Q: A tryptophan sits amid the helical site on this target, a TetR family transcriptional regulator from Rhodococcus. What surrounds it in the complex of these two chains?

Target: MEAAADLIARHGYLGVSLSDIGAAAGIVGSGIYRHFNSKGAILVELFDRVIDHLVLSAEKSVAASPDPRITLDILITGHVDFVFQRRALCKVYVREAANLPETDQMRLRWKQRHYVALWEDALCTVRPEVSPQVARILVRSAVSSIHSALNFTSTLETDAVAGVLRGAACRVLDLEPPTAPSP

Starting minibinder: MSEDDDREILELILAQRFADAGDFTVAQGASVDEKIASLDRVEAELARRGIDDFDELVDDLRRYVRAQ

A model of the two together, with the target as the first chain:
Amino acid sequence: MEAAADLIARHGYLGVSLSDIGAAAGIVGSGIYRHFNSKGAILVELFDRVIDHLVLSAEKSVAASPDPRITLDILITGHVDFVFQRRALCKVYVREAANLPETDQMRLRWKQRHYVALWEDALCTVRPEVSPQVARILVRSAVSSIHSALNFTSTLETDAVAGVLRGAACRVLDLEPPTAPSP
Amino acid sequence: MSEDDDREILELILAQRFADAGDFTVAQGASVDEKIASLDRVEAELARRGIDDFDELVDDLRRYVRAQ
Repeated sequence: MEAAADLIARHGYLGVSLSDIGAAAGIVGSGIYRHFNSKGAILVELFDRVIDHLVLSAEKSVAASPDPRITLDILITGHVDFVFQRRALCKVYVREAANLPETDQMRLRWKQRHYVALWEDALCTVRPEVSPQVARILVRSAVSSIHSALNFTSTLETDAVAGVLRGAACRVLDLEPPTAPSP
Repeated sequence: MSEDDDREILELILAQRFADAGDFTVAQGASVDEKIASLDRVEAELARRGIDDFDELVDDLRRYVRAQ
């Protein structure tokens, strides 16, 4: 599945066939068609797995700590790491999600809203003066700032870029910069 | 669609687990019309509680159920 995301990121959704994806994943002949009836079905499966992982990881961080500042630090760090670890897939999502079937788009958006709601709940607990409507905007802005990494390259080391992005997201949320866990 | 089904859908929506609410609703053995009626009752209950943040989402759930 990672190889499929890389192909689509490099050539665009319309430039990659279902056969090309199957070949990259090591599935020959008609084997890929037994599992998926289109490129869209493969993309939905990829996006669904990724958002489920983000949601599960976020839910674990909420359950693991009573301190919402620690929860937000884990959420920010985890989303920065996700963007760098899944760069190709993130680029494909931004570019191609609107081409997916409407019901699949709805489900993916619903899971993303659930994921973001975990950030919003933690933010409102840390900053009780922030309304839910304002929290939604601030969290969207912070996540967008992290996604800026999809649109540039840098001569800085990846860890340094990640540090800058974590700091920027914290500032968008008006949080004290977290104490970084040991590298 | 039972009162327990309506309650489960409502609880999932309140927890912002909208995909799970959709999956639960679709999975019931009721007709599409009964599923829509259940979503209508859930929306009415949200309104009675003064919770109107989810109007668009409940409309999305109706469309999702009809498309299945």

A: That is the target's Trp110, whose broad indole ring is flanked by Met106 and the positively charged Arg107, Arg109, Lys111 and Arg113. The binder faces it with helices 2 and 4, while a loop lies near the target's His114 and Ala117. Every structure and outcome here is a computed prediction, with nothing measured.

Q: The first trial makes Leu57Tyr and Leu61Met in the binder's helix 4. How does it fare?

A: Both leucines rest against the target's Trp110. The variant outperforms the start in silico and becomes the incumbent, the design that further changes build on. Both new residues stay on Trp110, Tyr57 also reaches Arg113, and the binder's Asp60 picks up Met106. The wider tyrosine ring may help, though this trial cannot divide the credit.

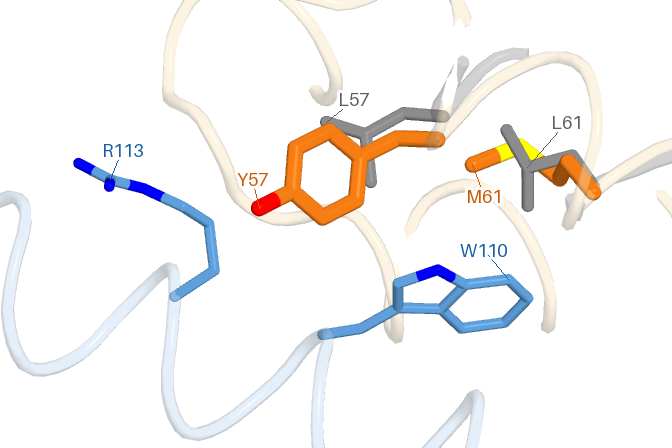
Leu57Tyr and Leu61Met beside Trp110 and Arg113, with old side chains gray, new ones orange and target residues blue. In every panel, a dashed line is a polar contact in that particular model; the text follows the consensus of the predictions, so the two can differ.

Q: What about Gln16Trp with Tyr57Phe?

A: In the incumbent, the loop residue Gln16 hydrogen-bonds to the target's Arg113 and touches Ala117, while Tyr57 spans Trp110 and Arg113. Predicted affinity is lower. Trp16 lies along Arg113, His114 and Ala117 without the hydrogen bond, and Phe57 keeps only Trp110. Either lost link to Arg113 could be responsible.

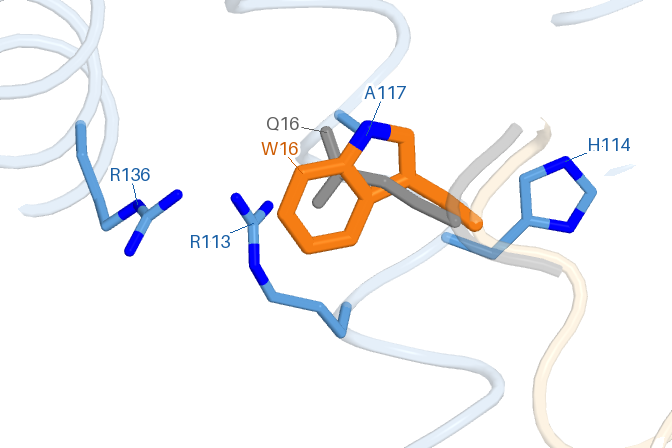
Gln16Trp with the target's Arg113, His114, Ala117 and Arg136.

Q: And Asp53Tyr together with Asp60Trp?

A: Asp53, in a loop, hydrogen-bonds to the target's Gln133. Asp60, in helix 4, touches Met106 and Trp110 and forms a salt bridge with Arg109. The predicted loss is large, and no reliable binding pose emerges. Trading acids for bulky rings may both remove the charge pairing and crowd the site.

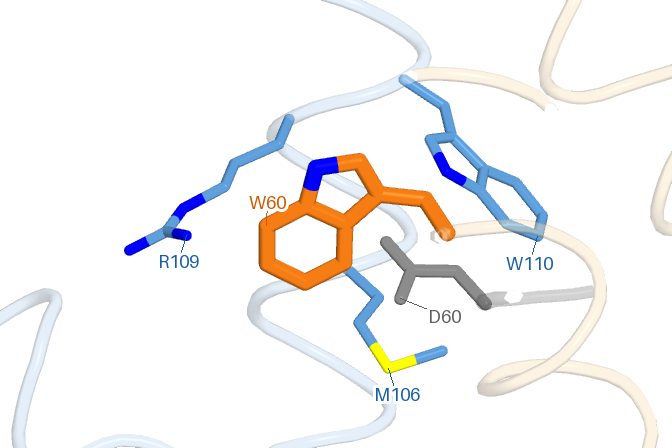
Asp60Trp with the target's Met106, Arg109 and Trp110.

Q: What does Tyr57Asn do?

A: It replaces the ring lying against the target's Trp110 and Arg113, and the modelled interface deteriorates. Asn57 only grazes those residues, probably because a short amide cannot cover the same surface. The binder's Tyr64 gains contact with Met106, but the incumbent stands.

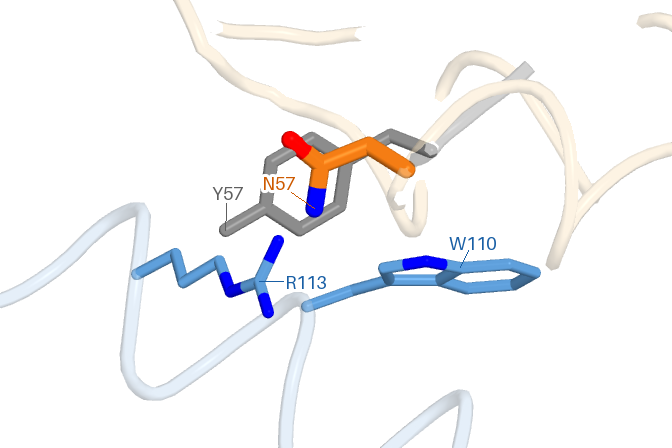
Tyr57Asn with the target's Trp110 and Arg113.

Q: How about Asp60Asn?

A: Asp60 is the acid paired with the target's Arg109, beside Met106 and Trp110. This variant underperforms badly in silico, and its placement on the target is uncertain. Asparagine is almost the same shape as aspartate but neutral, which points to the negative charge as the missing ingredient.

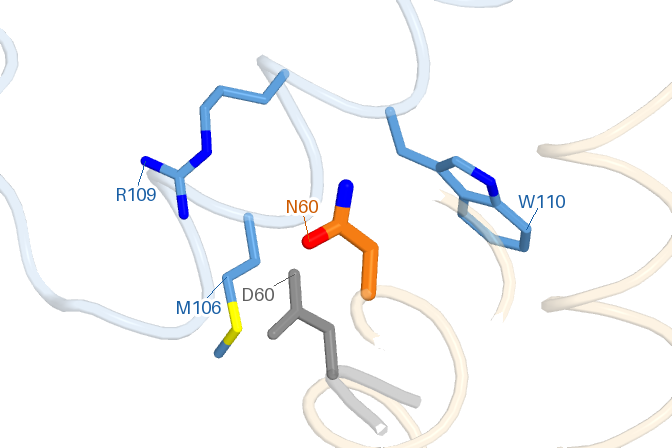
Asp60Asn with the target's Met106, Arg109 and Trp110.

Q: And Asp60Glu?

A: This lengthens the same partner of Arg109 by one carbon. Predicted affinity is higher, and Glu60 joins Tyr57 and Met61 in the incumbent. It keeps the salt bridge and the packing against the target's Met106 and Trp110, and adds a hydrogen bond to Trp110. The extra reach plausibly lets one carboxylate serve both the arginine and the indole NH.

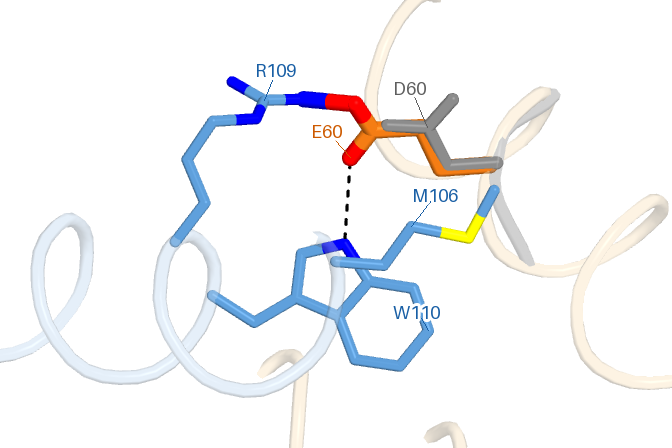
Asp60Glu with the target's Met106, Arg109 and Trp110.

Q: Over in helix 2, what comes of Phe18Ile?

A: Phe18 leans on the target's Trp110 and Arg113. The result is a large predicted loss. Ile18 holds on to Trp110 but no longer meets Arg113, so in this setting the smaller, branched side chain seems to leave some surface uncovered.

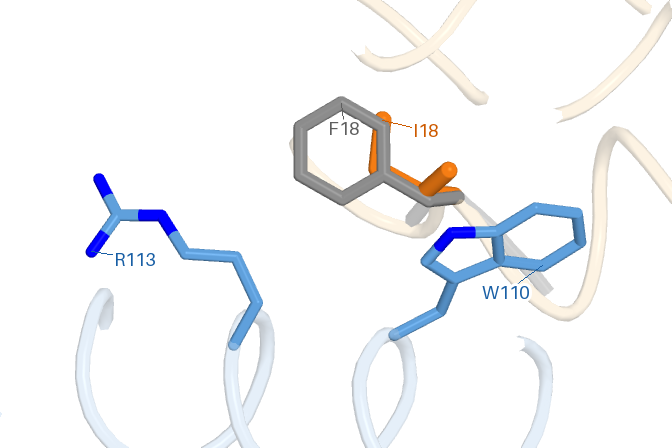
Phe18Ile with the target's Trp110 and Arg113.

Q: What happens with Gln16Lys and Glu60Pro?

A: Gln16 contacts the target's Arg113 and Ala117, and Glu60 engages Met106, Arg109 and Trp110. The modelled interface deteriorates sharply. Lys16 retains only Ala117, while Pro60 loses the salt bridge and scarcely reaches Met106 or Trp110. Lysine may be repelled by Arg113, and proline tends to distort helices. New links from the binder's Asp52 to Gln133 and Glu56 to Arg136 do not compensate.

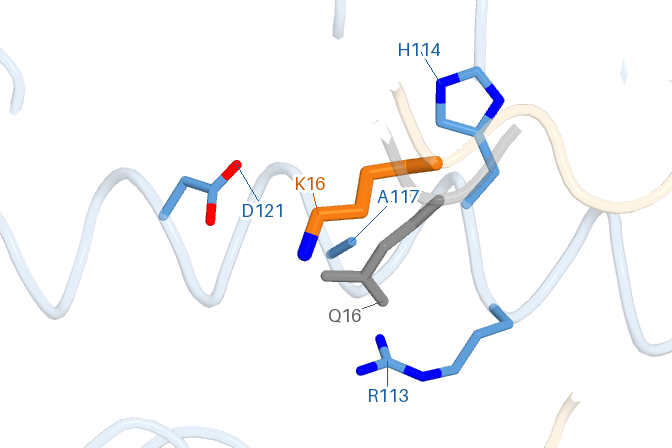
Gln16Lys with the target's Arg113, His114, Ala117 and Asp121.

Q: How does Phe18Val compare?

A: The incumbent still has the phenyl ring against the target's Trp110 and Arg113. With valine, predicted affinity is far lower and no convincing complex forms. Valine is smaller even than isoleucine and may fill too little of the space.

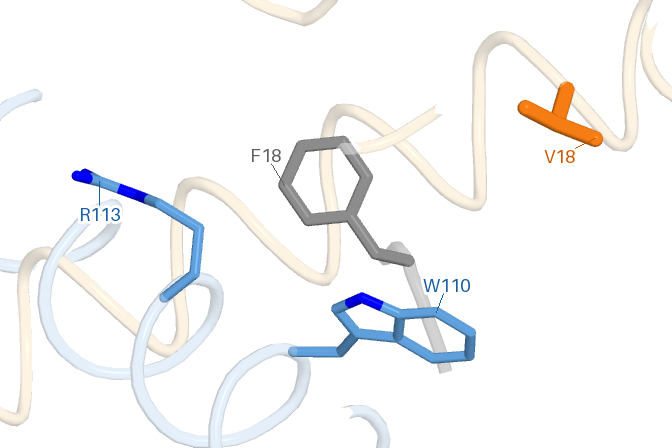
Phe18Val overlaid on the incumbent's pose, with the target's Trp110 and Arg113.

Q: What about Gln16Met plus Tyr64Phe?

A: Gln16 hydrogen-bonds to the target's Arg113, and Tyr64, in helix 4, lies across Thr103, Arg107 and Trp110. The pair underperforms by a wide margin in silico, leaving the binding pose in doubt. Each change removes a polar group near an arginine, but their effects cannot be separated.

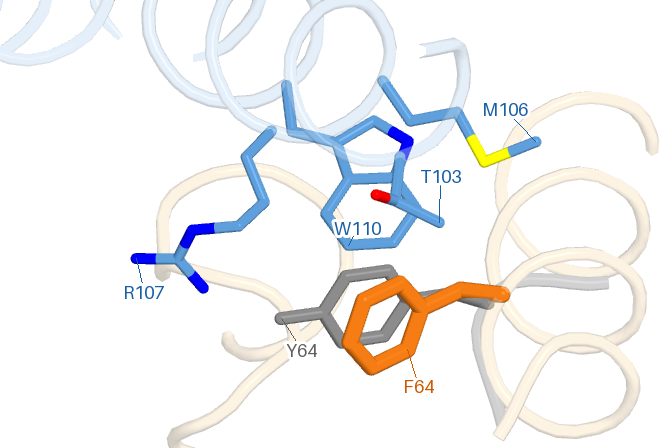
Tyr64Phe overlaid on the incumbent's pose, with the target's Thr103, Met106, Arg107 and Trp110.

Q: And Ala19Leu with Asp23Pro, both in helix 2?

A: Ala19 tucks against the target's Trp110 and Lys111, and Asp23 forms a salt bridge with Arg107. A large predicted loss follows, with no dependable pose. Leucine may be too big for that gap, while proline removes the charge and could bend the helix.

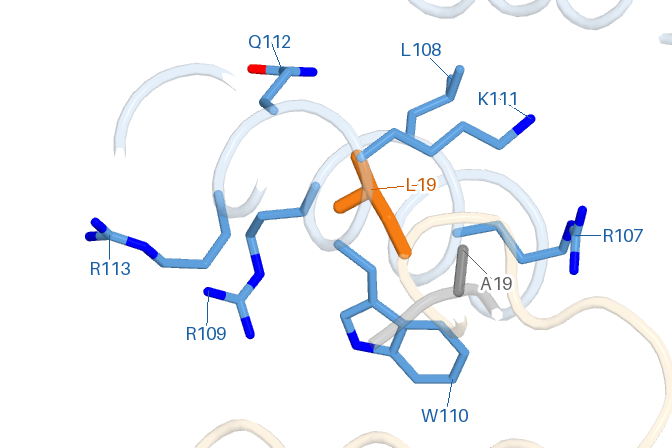
Ala19Leu overlaid on the incumbent's pose, with the target's Arg107 through Arg113.

Q: What is the effect of Phe18Asp and Asp53Ser?

A: Phe18 covers parts of the target's Trp110 and Arg113, whereas Asp53 now only brushes Gln133. Predicted affinity is much lower, and the binder cannot be placed with confidence. Putting a charge where a hydrophobic group meets the indole is the likelier cause, though the serine may contribute.

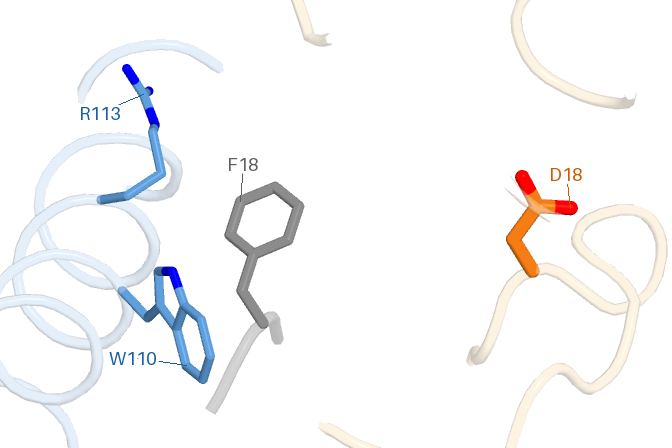
Phe18Asp overlaid on the incumbent's pose, with the target's Trp110 and Arg113.

Q: How does Glu60Ala fare?

A: Glu60 pairs with the target's Arg109, hydrogen-bonds to Trp110 and touches Met106. The modelled interface deteriorates severely, and no trustworthy pose remains. Alanine suits a helix well, so the likely cause is the lost side chain, particularly its carboxylate.

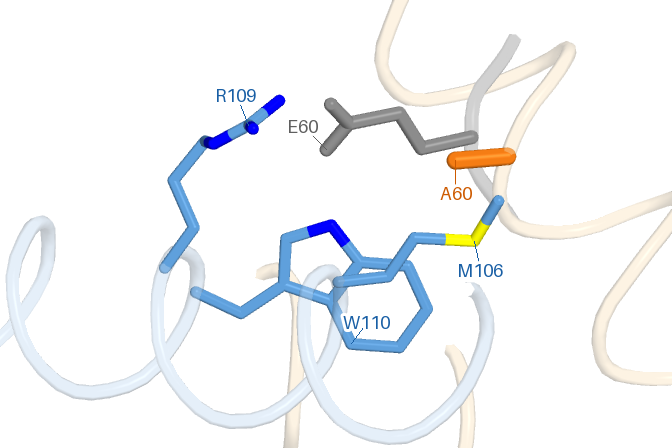
Glu60Ala with the target's Met106, Arg109 and Trp110.

Q: What about Met61Leu, which restores the starting residue?

A: Met61 sits against the target's Trp110. Predicted affinity is essentially unchanged, and the incumbent keeps methionine. Leu61 makes the same contact, so either hydrophobic side chain appears adequate. This suggests that the first trial's predicted gain came mainly from Tyr57.

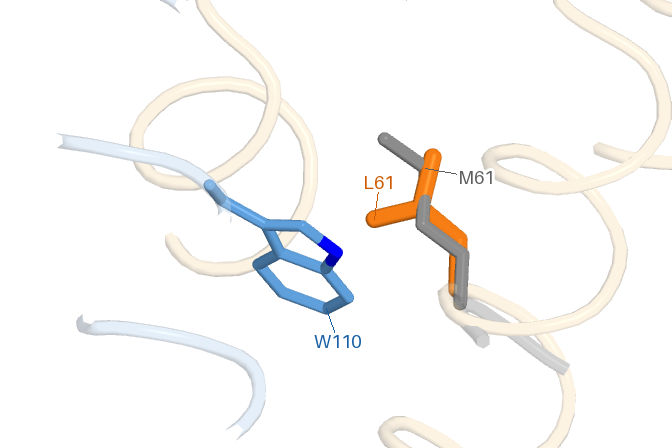
Met61Leu with the target's Trp110.

Q: And Ala67Gln, near the end of helix 4?

A: Ala67 makes only glancing contact with the target's Thr103. The variant underperforms heavily in silico and has no well-defined pose. So slight a contact does not explain that result.

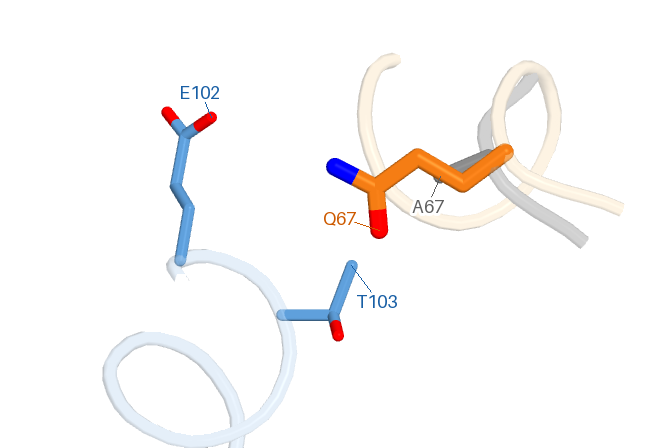
Ala67Gln overlaid on the incumbent's pose, with the target's Glu102 and Thr103.

Q: What comes of Gln16Asn combined with Phe18Ile?

A: Gln16 hydrogen-bonds to the target's Arg113 and touches Ala117, and Phe18 meets Trp110 and Arg113. Together the changes give a predicted gain, and both enter the incumbent. Asn16 keeps the glutamine's contacts, while Ile18 touches only Trp110. Since Phe18Ile alone brings a large predicted loss, Asn16 makes the difference in this setting, though it is never tried by itself. The contacts do not show why; perhaps the shorter amide lets the loop settle differently.

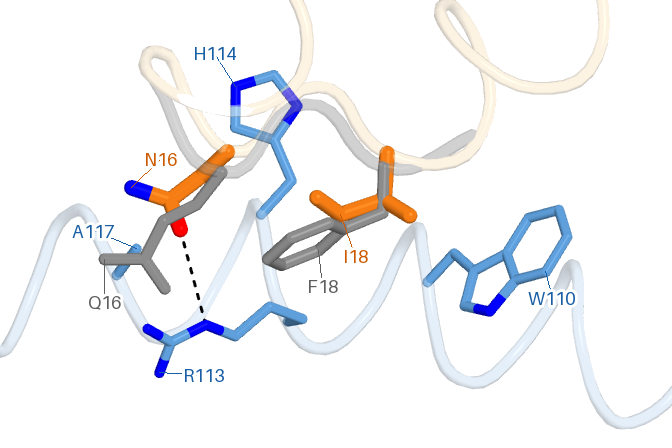
Gln16Asn and Phe18Ile with the target's Trp110, Arg113, His114 and Ala117.

Q: How about Glu60Ser with Tyr64Gln?

A: Glu60 engages the target's Met106, Arg109 and Trp110, and Tyr64 covers Thr103, Arg107 and Trp110. Predicted affinity is far lower, with no credible pose. Earlier trials suggest that losing the acid could be enough, so the cost of removing the ring is unknown.

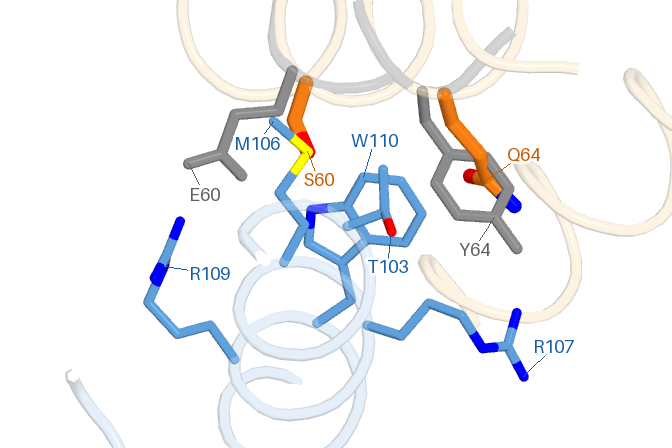
Glu60Ser and Tyr64Gln overlaid on the incumbent's pose, with the target's Thr103, Met106, Arg107, Arg109 and Trp110.

Q: And Arg17Lys with Ala67Val?

A: Arg17, in the loop, rests on the target's His114, and Ala67 skims Thr103. The variant performs about as well as the incumbent in silico, so neither change is kept. Lys17 and Val67 reproduce the old contacts, as might be expected of conservative changes at the rim.

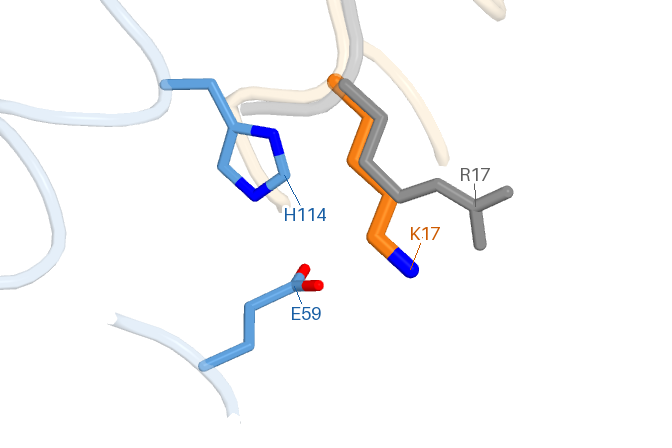
Arg17Lys with the target's Glu59 and His114.

Q: Which design comes out best overall?

A: The one carrying Gln16Asn, Phe18Ile, Leu57Tyr, Asp60Glu and Leu61Met. Its predicted affinity is far higher than the start's, and its interface is modelled with confidence.

Final sequence: MSEDDDREILELILANRIADAGDFTVAQGASVDEKIASLDRVEAELARRGIDDFDEYVDEMRRYVRAQ

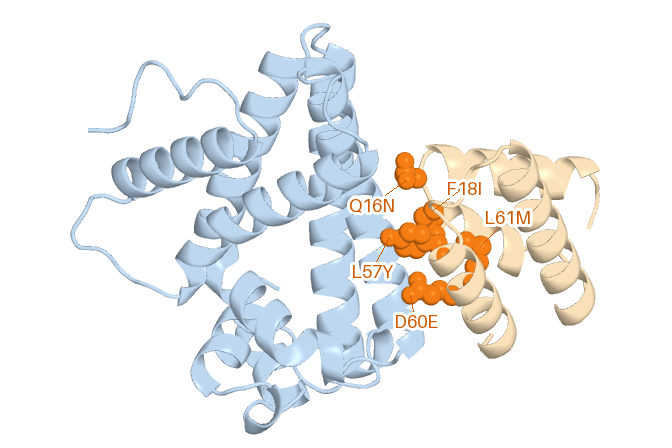
The final complex, with the target pale blue, the binder pale orange and side chains that differ from the start as orange spheres.

Q: What does this target want from a binder?

A: The predictions favor enclosing the target's Trp110 with hydrophobic surface and meeting the surrounding charges with polar partners. The clearest preference is for an acid at binder position 60, facing Arg109, ideally a glutamate that also hydrogen-bonds to Trp110. Tyrosine is favored at 57 to span Trp110 and Arg113, and either methionine or leucine serves at 61. Position 18 suits a sizeable hydrophobic residue: phenylalanine alongside Gln16, or better, isoleucine alongside Asn16, with the amide at 16 bonding to Arg113.

The binder's Ala19 and Tyr64 complete the packing around Trp110, and Asp23 pairs with Arg107, although these are only ever changed in combination. Arg63, never varied, forms a salt bridge with the target's Glu102.

The predictions argue against a neutral residue at 60, asparagine at 57, valine at 18 and glutamine at 67, and, less directly, against prolines in the contacting helices. They also favor judging neighboring changes together, since the same isoleucine at 18 fares so differently depending on residue 16.